Designing a minibinder against a Caballeronia glutaredoxin

A tryptophan sits in a loop of glutaredoxin 2 from Caballeronia, just ahead of a Cys-His-Leu-Cys motif. That patch is the target for an 83-residue helical minibinder.

Target: MTEEGAPFVLYGRAWCHLCEDMRAELEPIAKRFGVGIQWIDIDEDPLLDARYNERVPVLMLDGIELCHYRLDRDAVHAALRQRRP

Starting binder: SRELEEMIREAERLLEEAPDNPELREQIRKLLEEIRRLLREVREGEGRSPEERRRLRQMTKQYRAEVRYYREEVERERRRNNN

A model of the two together, with the target as the first chain:
Amino acid sequence: MTEEGAPFVLYGRAWCHLCEDMRAELEPIAKRFGVGIQWIDIDEDPLLDARYNERVPVLMLDGIELCHYRLDRDAVHAALRQRRP
Amino acid sequence: SRELEEMIREAERLLEEAPDNPELREQIRKLLEEIRRLLREVREGEGRSPEERRRLRQMTKQYRAEVRYYREEVERERRRNNN
Repeated sequence: MTEEGAPFVLYGRAWCHLCEDMRAELEPIAKRFGVGIQWIDIDEDPLLDARYNERVPVLMLDGIELCHYRLDRDAVHAALRQRRP
Repeated sequence: SRELEEMIREAERLLEEAPDNPELREQIRKLLEEIRRLLREVREGEGRSPEERRRLRQMTKQYRAEVRYYREEVERERRRNNN
């Protein structure tokens, strides 16, 4: 489910509908490009809760925020292309 | 309870006001369904642990932020369509 050090990091909460939707949309793209996803539940770390609070889901790639609330497929694909070559 | 009921009414209003954007409307509908589910859970709860009460408060807080987000999205879409 989660891979420490994975290039994608998805901050979310266990009960979060938007978080589940973003994860479900991201998984097939990540799989196609061979890139792992680390899922982080911000309710388990007070510092992460303070940083991300009601902004989840937040999607990072290599430490750079690509989108939040809803998956931006164009941003994800653009970032993946820059990452590969 | 009272806050969740207000959020449901706002989400219902957003669906009525939303432009012809099937994806946006579906996302608001899903949020509305989740808030309704949370309200039912709140009303049915007896003997809740402190941890469960905290979870429900966090869910309410998050859904309030999402309603605000979709309010802004609907307003943005309506301005674009009013040209």

Every structure and effect on binding here is predicted, and none is measured. The binder's second and third helices face the target, around its Trp15, His17, Leu18 and Glu54. Mutations always refer to the binder, and each variant is built on and compared with the best design so far, the incumbent.

The first variant is Lys61Trp, replacing a third-helix lysine that lies against target Glu54. Computed binding goes down. The model cannot place the binder reliably; a bulky, uncharged ring may be a poor neighbor for a carboxylate.

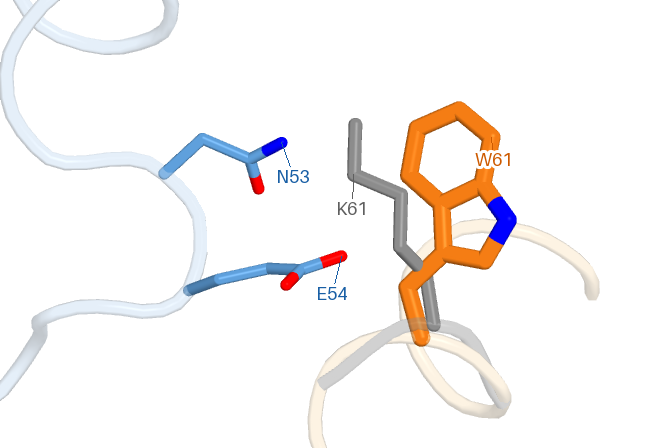
Lys61Trp near target Asn53 and Glu54, with the old side chain gray, the new one orange and target residues blue. Here and below, any dashes link polar atoms that lie close in one sampled model; the discussion ignores those that don't recur across predictions.

In Lys30Ala/Met59Ala/Gln62Asp, the lysine only grazes target Asp21, the methionine leans on target Trp15, and the glutamine touches target Trp15 and Glu54 while hydrogen bonding to the Val56 backbone. The variant ranks far worse. No dependable pose emerges, perhaps because two side chains against the tryptophan shrink at once.

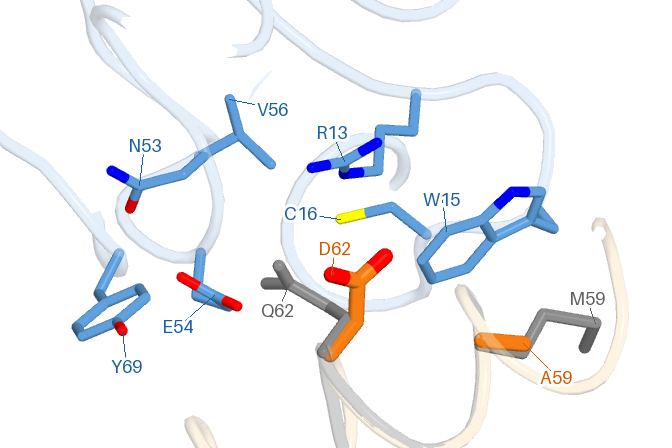
Gln62Asp and Met59Ala laid onto the earlier pose, near target Trp15, Glu54 and Val56.

Lys30Ala/Lys61Phe/Tyr69Phe changes both of those lysines and a tyrosine resting on the target's own Tyr69. By the model, it is less likely to bind. Its placement is uncertain, and although it again puts a ring at 61, any of the three mutations could be responsible.

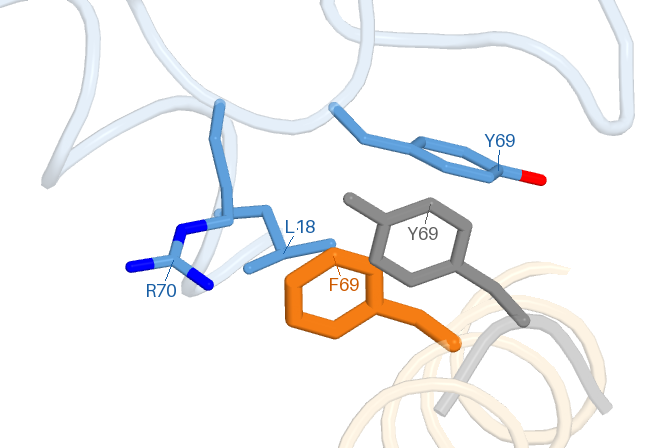
Tyr69Phe beside target Leu18, Tyr69 and Arg70.

Next comes Gln27Arg/Tyr63Gln/Ala65Ile. Gln27, on the second helix, touches target Arg70, Tyr63 brushes target Trp15, and Ala65 meets target Glu54. Computed binding goes up, making this the incumbent. Arg27 forms a salt bridge with target Glu25, despite the like charge of Arg70 nearby. Gln63 hydrogen bonds to the target's Trp15 backbone, and Ile65 keeps the Glu54 contact. Binder Gln62 also trades target Glu54 and Val56 for Cys16 and a hydrogen bond to Arg13. The new polar pairings may help, but the credit cannot be divided.

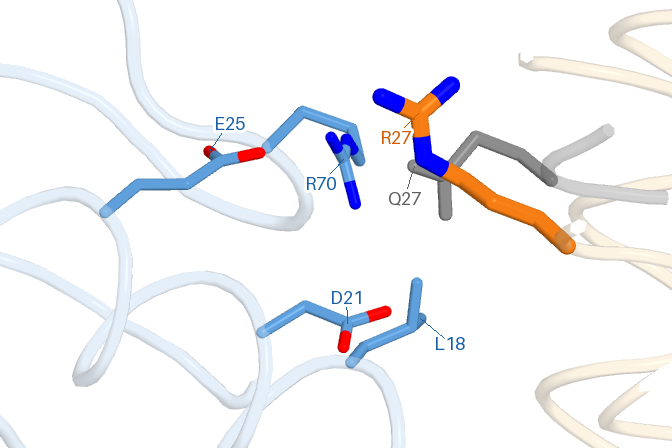
Gln27Arg with target Asp21, Glu25 and Arg70.

Arg48Leu/Gln58Ser/Gln62Glu alters that same Gln62, along with a loop arginine that has no stable partner and a glutamine skimming target Asp43. It is expected to reduce affinity sharply. With no trustworthy pose to inspect, the new charge at 62 is only a suspect.

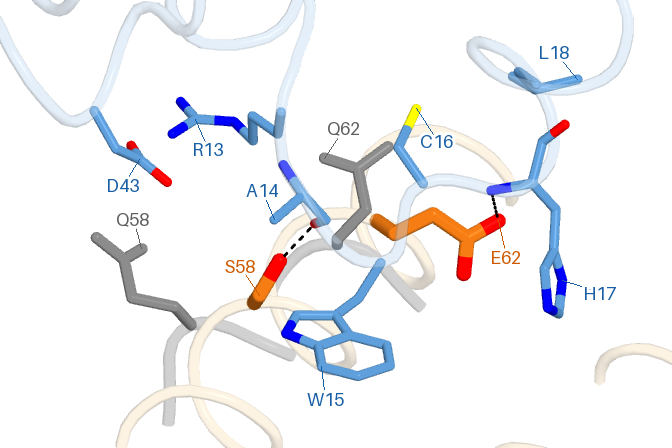
Gln62Glu and Gln58Ser near target Arg13, Cys16 and Asp43.

In Glu34His/Met59Phe/Glu66Tyr, Glu34 touches target His17, Met59 touches target Trp15, and Glu66 hydrogen bonds to the backbone of target His17 and Leu18. This ranks worse. His34 and Phe59 keep their partners, but Tyr66 bonds to the target's Val56 backbone instead. A carboxylate suits the exposed backbone amides at the start of a helix, so losing it plausibly outweighs gains elsewhere, including a salt bridge from binder Lys30 to target Asp21.

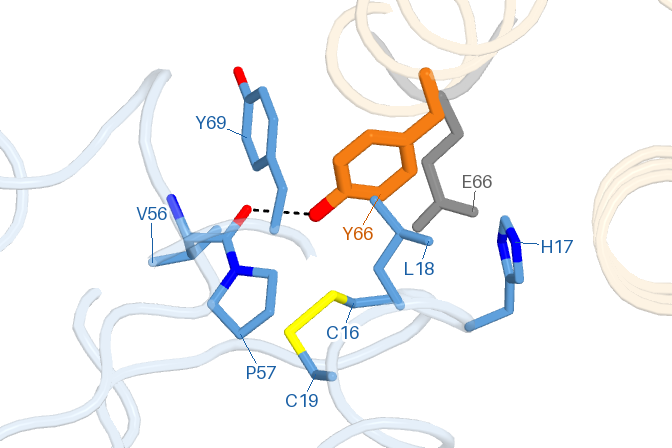
Glu66Tyr among target Cys16, His17, Leu18 and Val56.

Arg27Val/Gln58Phe/Arg68His replaces the arginine paired with target Glu25 and two residues lightly touching target Asp43 and Glu54, respectively. Computed binding drops. Val27 and His68 hold no lasting contacts, and the binder shifts as Phe58 settles among target Arg13, Trp15, Cys16, Glu54 and Val56. The ring may be displacing a better arrangement.

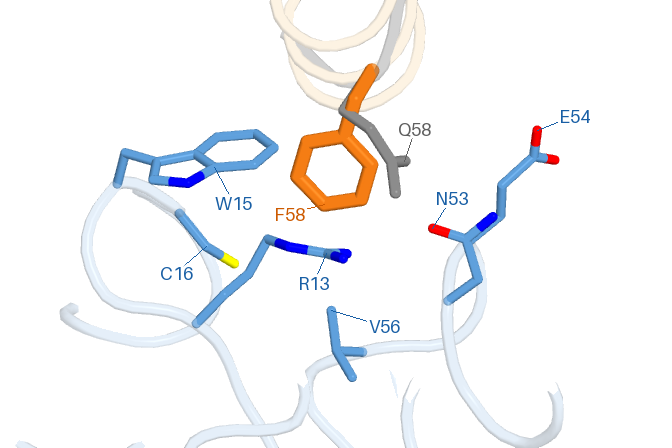
Gln58Phe near target Arg13, Trp15 and Val56, with the old binder laid onto the new pose.

Ala18Val/Glu34Thr/Glu46Arg combines two loop positions lacking steady target contacts with the glutamate against target His17. The model finds it more likely to bind, and it becomes the incumbent. Thr34 hydrogen bonds to target His17 and touches Trp15, which binder Leu38 now reaches too. A shorter side chain may let the helix nestle closer, though indirect help from the loops remains possible.

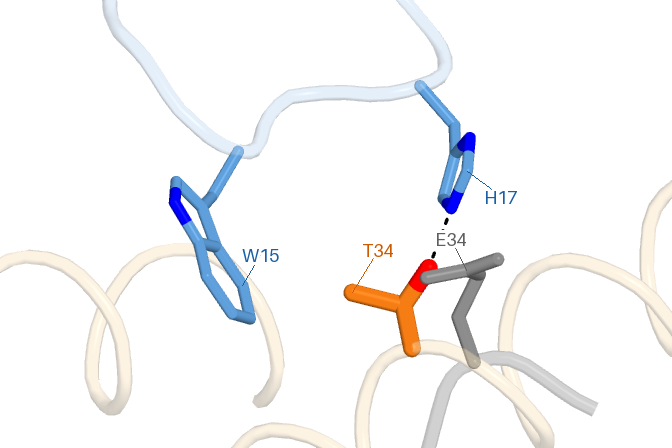
Glu34Thr beside target Trp15 and His17.

In Glu16Arg/Glu44Arg/Met59Phe, the glutamates, on the first and second helices, have no regular partner, while the methionine lies on target Trp15. This is expected to enhance affinity, and all three mutations carry forward. Phe59 covers target Ala14 as well as Trp15, and binder Arg55 reaches target Asp43, though Thr34 loses its hydrogen bond. Broader aromatic packing is an appealing explanation, but Phe59 also appeared in a losing variant, and the arginines could contribute from a distance.

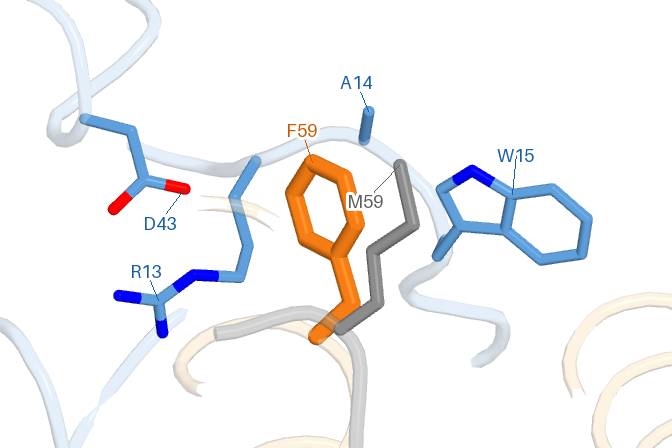
Met59Phe near target Ala14, Trp15 and Asp43.

Lys30Glu/Leu38Val/Gln62Phe changes the lysine now against target His17, the leucine on target Trp15 and the glutamine bonded to target Arg13. Computed binding falls steeply. The pose becomes unreliable; one possible cause is that phenylalanine cannot make the glutamine's hydrogen bond.

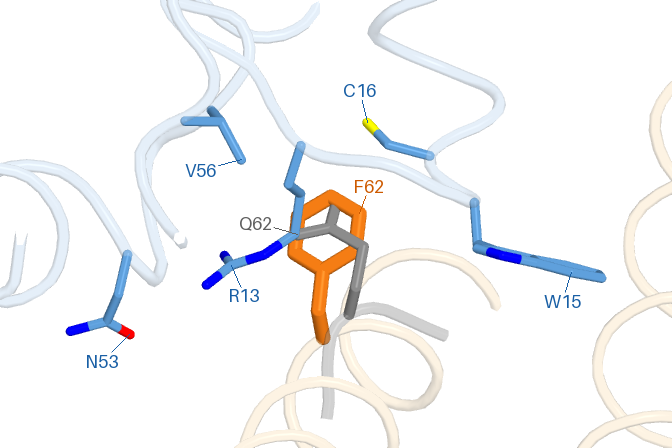
Gln62Phe among target Arg13, Trp15 and Cys16.

Lys61Arg swaps a lysine that now forms a salt bridge with target Glu54. It ranks about the same, and the incumbent stays. Arg61 only brushes target Asn53 and Glu54, suggesting that the bridge itself is dispensable, at least while the positive charge remains.

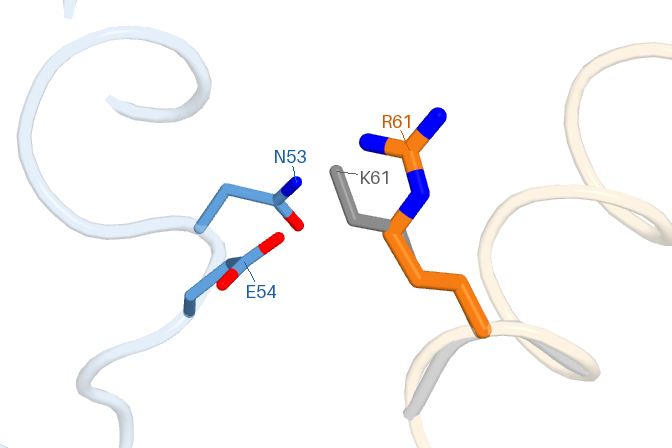
Lys61Arg beside target Asn53 and Glu54.

Ile65Val trims a side chain lying against target Glu54 and Tyr69. Computed binding hardly moves, so isoleucine remains. Valine keeps both contacts, apparently without needing the extra carbon. Binder Arg68 gains a salt bridge to target Glu54, while Arg27 loses its own to Glu25.

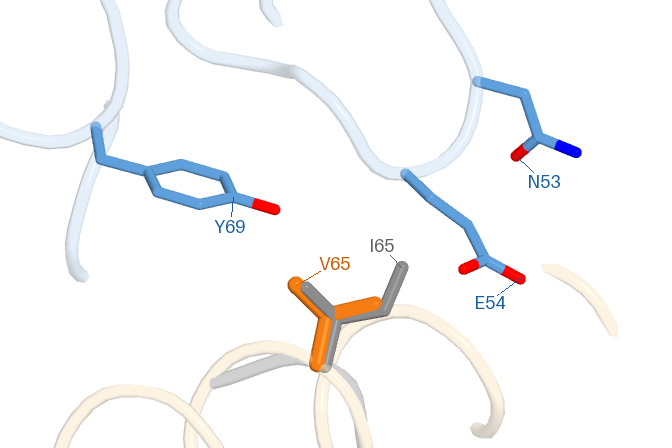
Ile65Val near target Glu54 and Tyr69.

Lys30Glu, now alone, reverses the charge resting on target His17. The variant is about as likely to bind, by the model, and is not kept. Glu30 hydrogen bonds to the histidine but sits near target Asp21, so attraction and repulsion may cancel. The earlier steep fall therefore probably involved the mutations at 38 or 62.

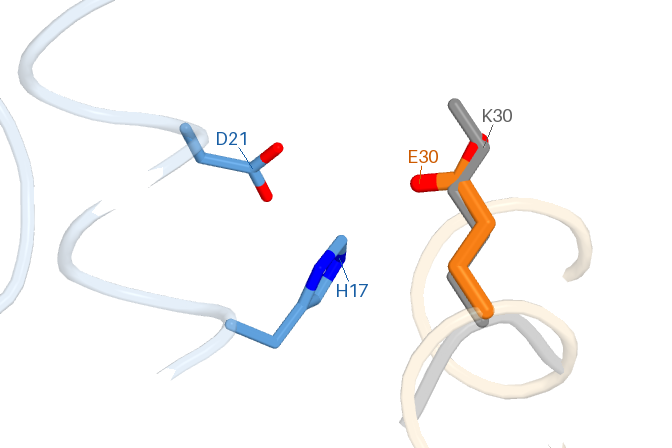
Lys30Glu with target His17 and Asp21.

Gln63Ile replaces the glutamine bonded to the target's Trp15 backbone. It ranks much worse. Isoleucine makes no stable contact, and binder Arg55 and Lys61 lose target Asp43 and Glu54. The glutamine's hydrogen bond, which the original tyrosine also lacked, seems to steady the whole third helix.

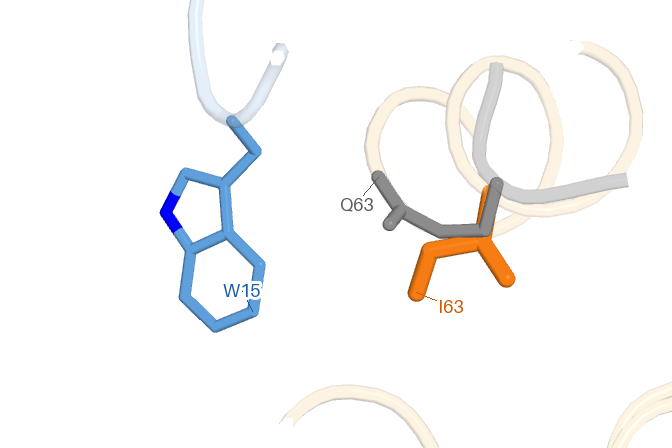
Gln63Ile beside target Trp15.

Gln62Glu, by itself, puts a charge on the residue that touches target Cys16 and hydrogen bonds to Arg13. A large reduction in affinity is expected. Yet Glu62 keeps both neighbors and forms a salt bridge with target Arg13, while binder Arg55 loses Asp43. The contacts do not readily explain so big a loss. Perhaps a carboxylate is costly to enclose here, which would also fit the earlier aspartate.

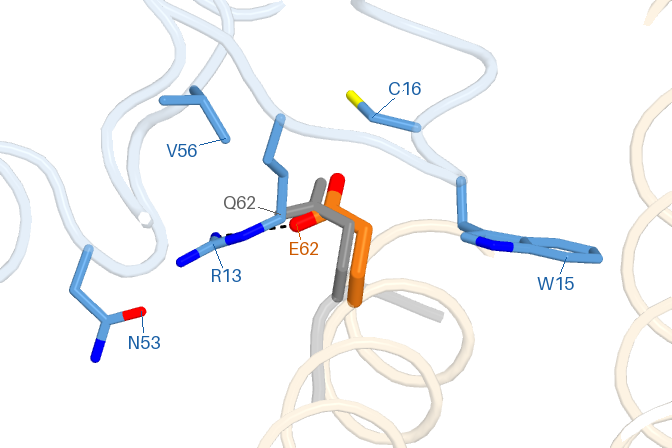
Gln62Glu among target Arg13, Trp15 and Cys16.

Phe59Val/Glu66Asp/Tyr69Arg changes the ring on target Ala14 and Trp15, the glutamate bonded to the target's His17 and Leu18 backbone, and the tyrosine against target Leu18, Tyr69 and Arg70. The model rates it far less likely to bind and offers no firm pose. Lost packing, aspartate's shorter reach and repulsion from target Arg70 could each contribute.

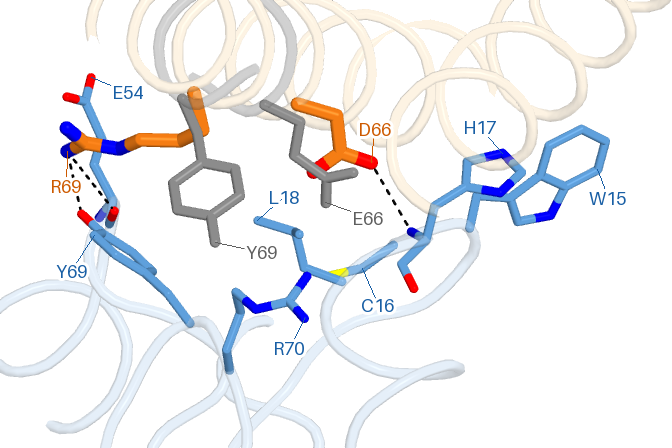
Glu66Asp and Tyr69Arg near target His17, Leu18, Tyr69 and Arg70.

Leu32Ile changes a second-helix residue with no steady target contact. Computed binding rises, and the mutation is kept. Ile32 has no such contact either, but binder Lys30 gains a salt bridge to target Asp21 and binder Tyr70 a hydrogen bond to His17, while Arg27 loses Glu25. The effect looks indirect, possibly through how the helices pack together.

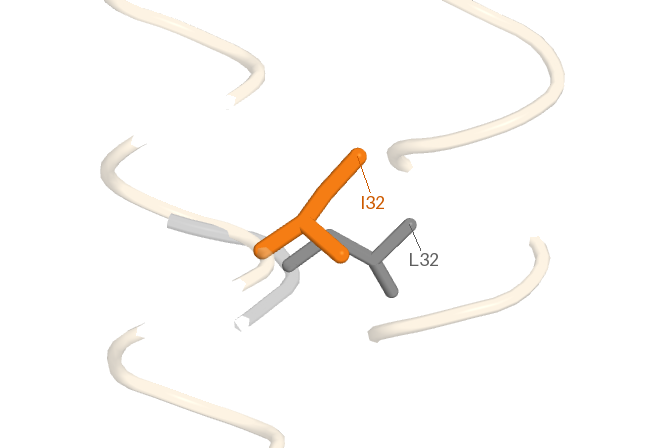
Leu32Ile, with no target residue close enough to draw.

That variant is the overall best, ranking far better than the start, with a confidently predicted interface. It carries Glu16Arg/Ala18Val/Gln27Arg/Leu32Ile/Glu34Thr/Glu44Arg/Glu46Arg/Met59Phe/Tyr63Gln/Ala65Ile.

Final binder: SRELEEMIREAERLLREVPDNPELRERIRKLIETIRRLLREVRRGRGRSPEERRRLRQFTKQQRIEVRYYREEVERERRRNNN

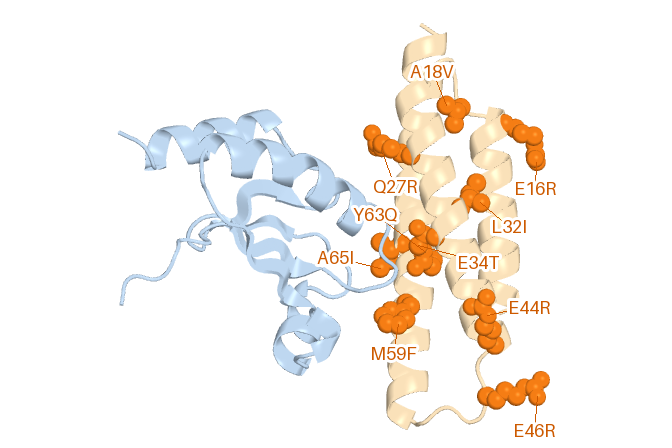
The final complex, with the target pale blue, the binder pale orange and side chains that differ from the start as orange spheres.

The predictions favor a binder that surrounds target Trp15 with side chains while hydrogen bonding to the nearby backbone. The clearest preferences are neutral glutamines at binder position 62, facing target Arg13 and Cys16, and at 63, reaching the Trp15 backbone. With evidence only from combined mutations, they also favor Glu66 against the target's His17 and Leu18 backbone, a compact Thr34 with Leu38 and Phe59 around Trp15, and binder Tyr69 over target Leu18 and Tyr69. Isoleucine at 32 appears to help from outside the interface.

There is more latitude elsewhere: lysine or arginine at 61, isoleucine or valine at 65, and lysine or glutamate at 30. The predictions argue most strongly against an acid at 62 or isoleucine at 63, even when the acid gains a salt bridge. They also discourage tryptophan at 61 and, less certainly, aromatic rings at 58, 62 and 66.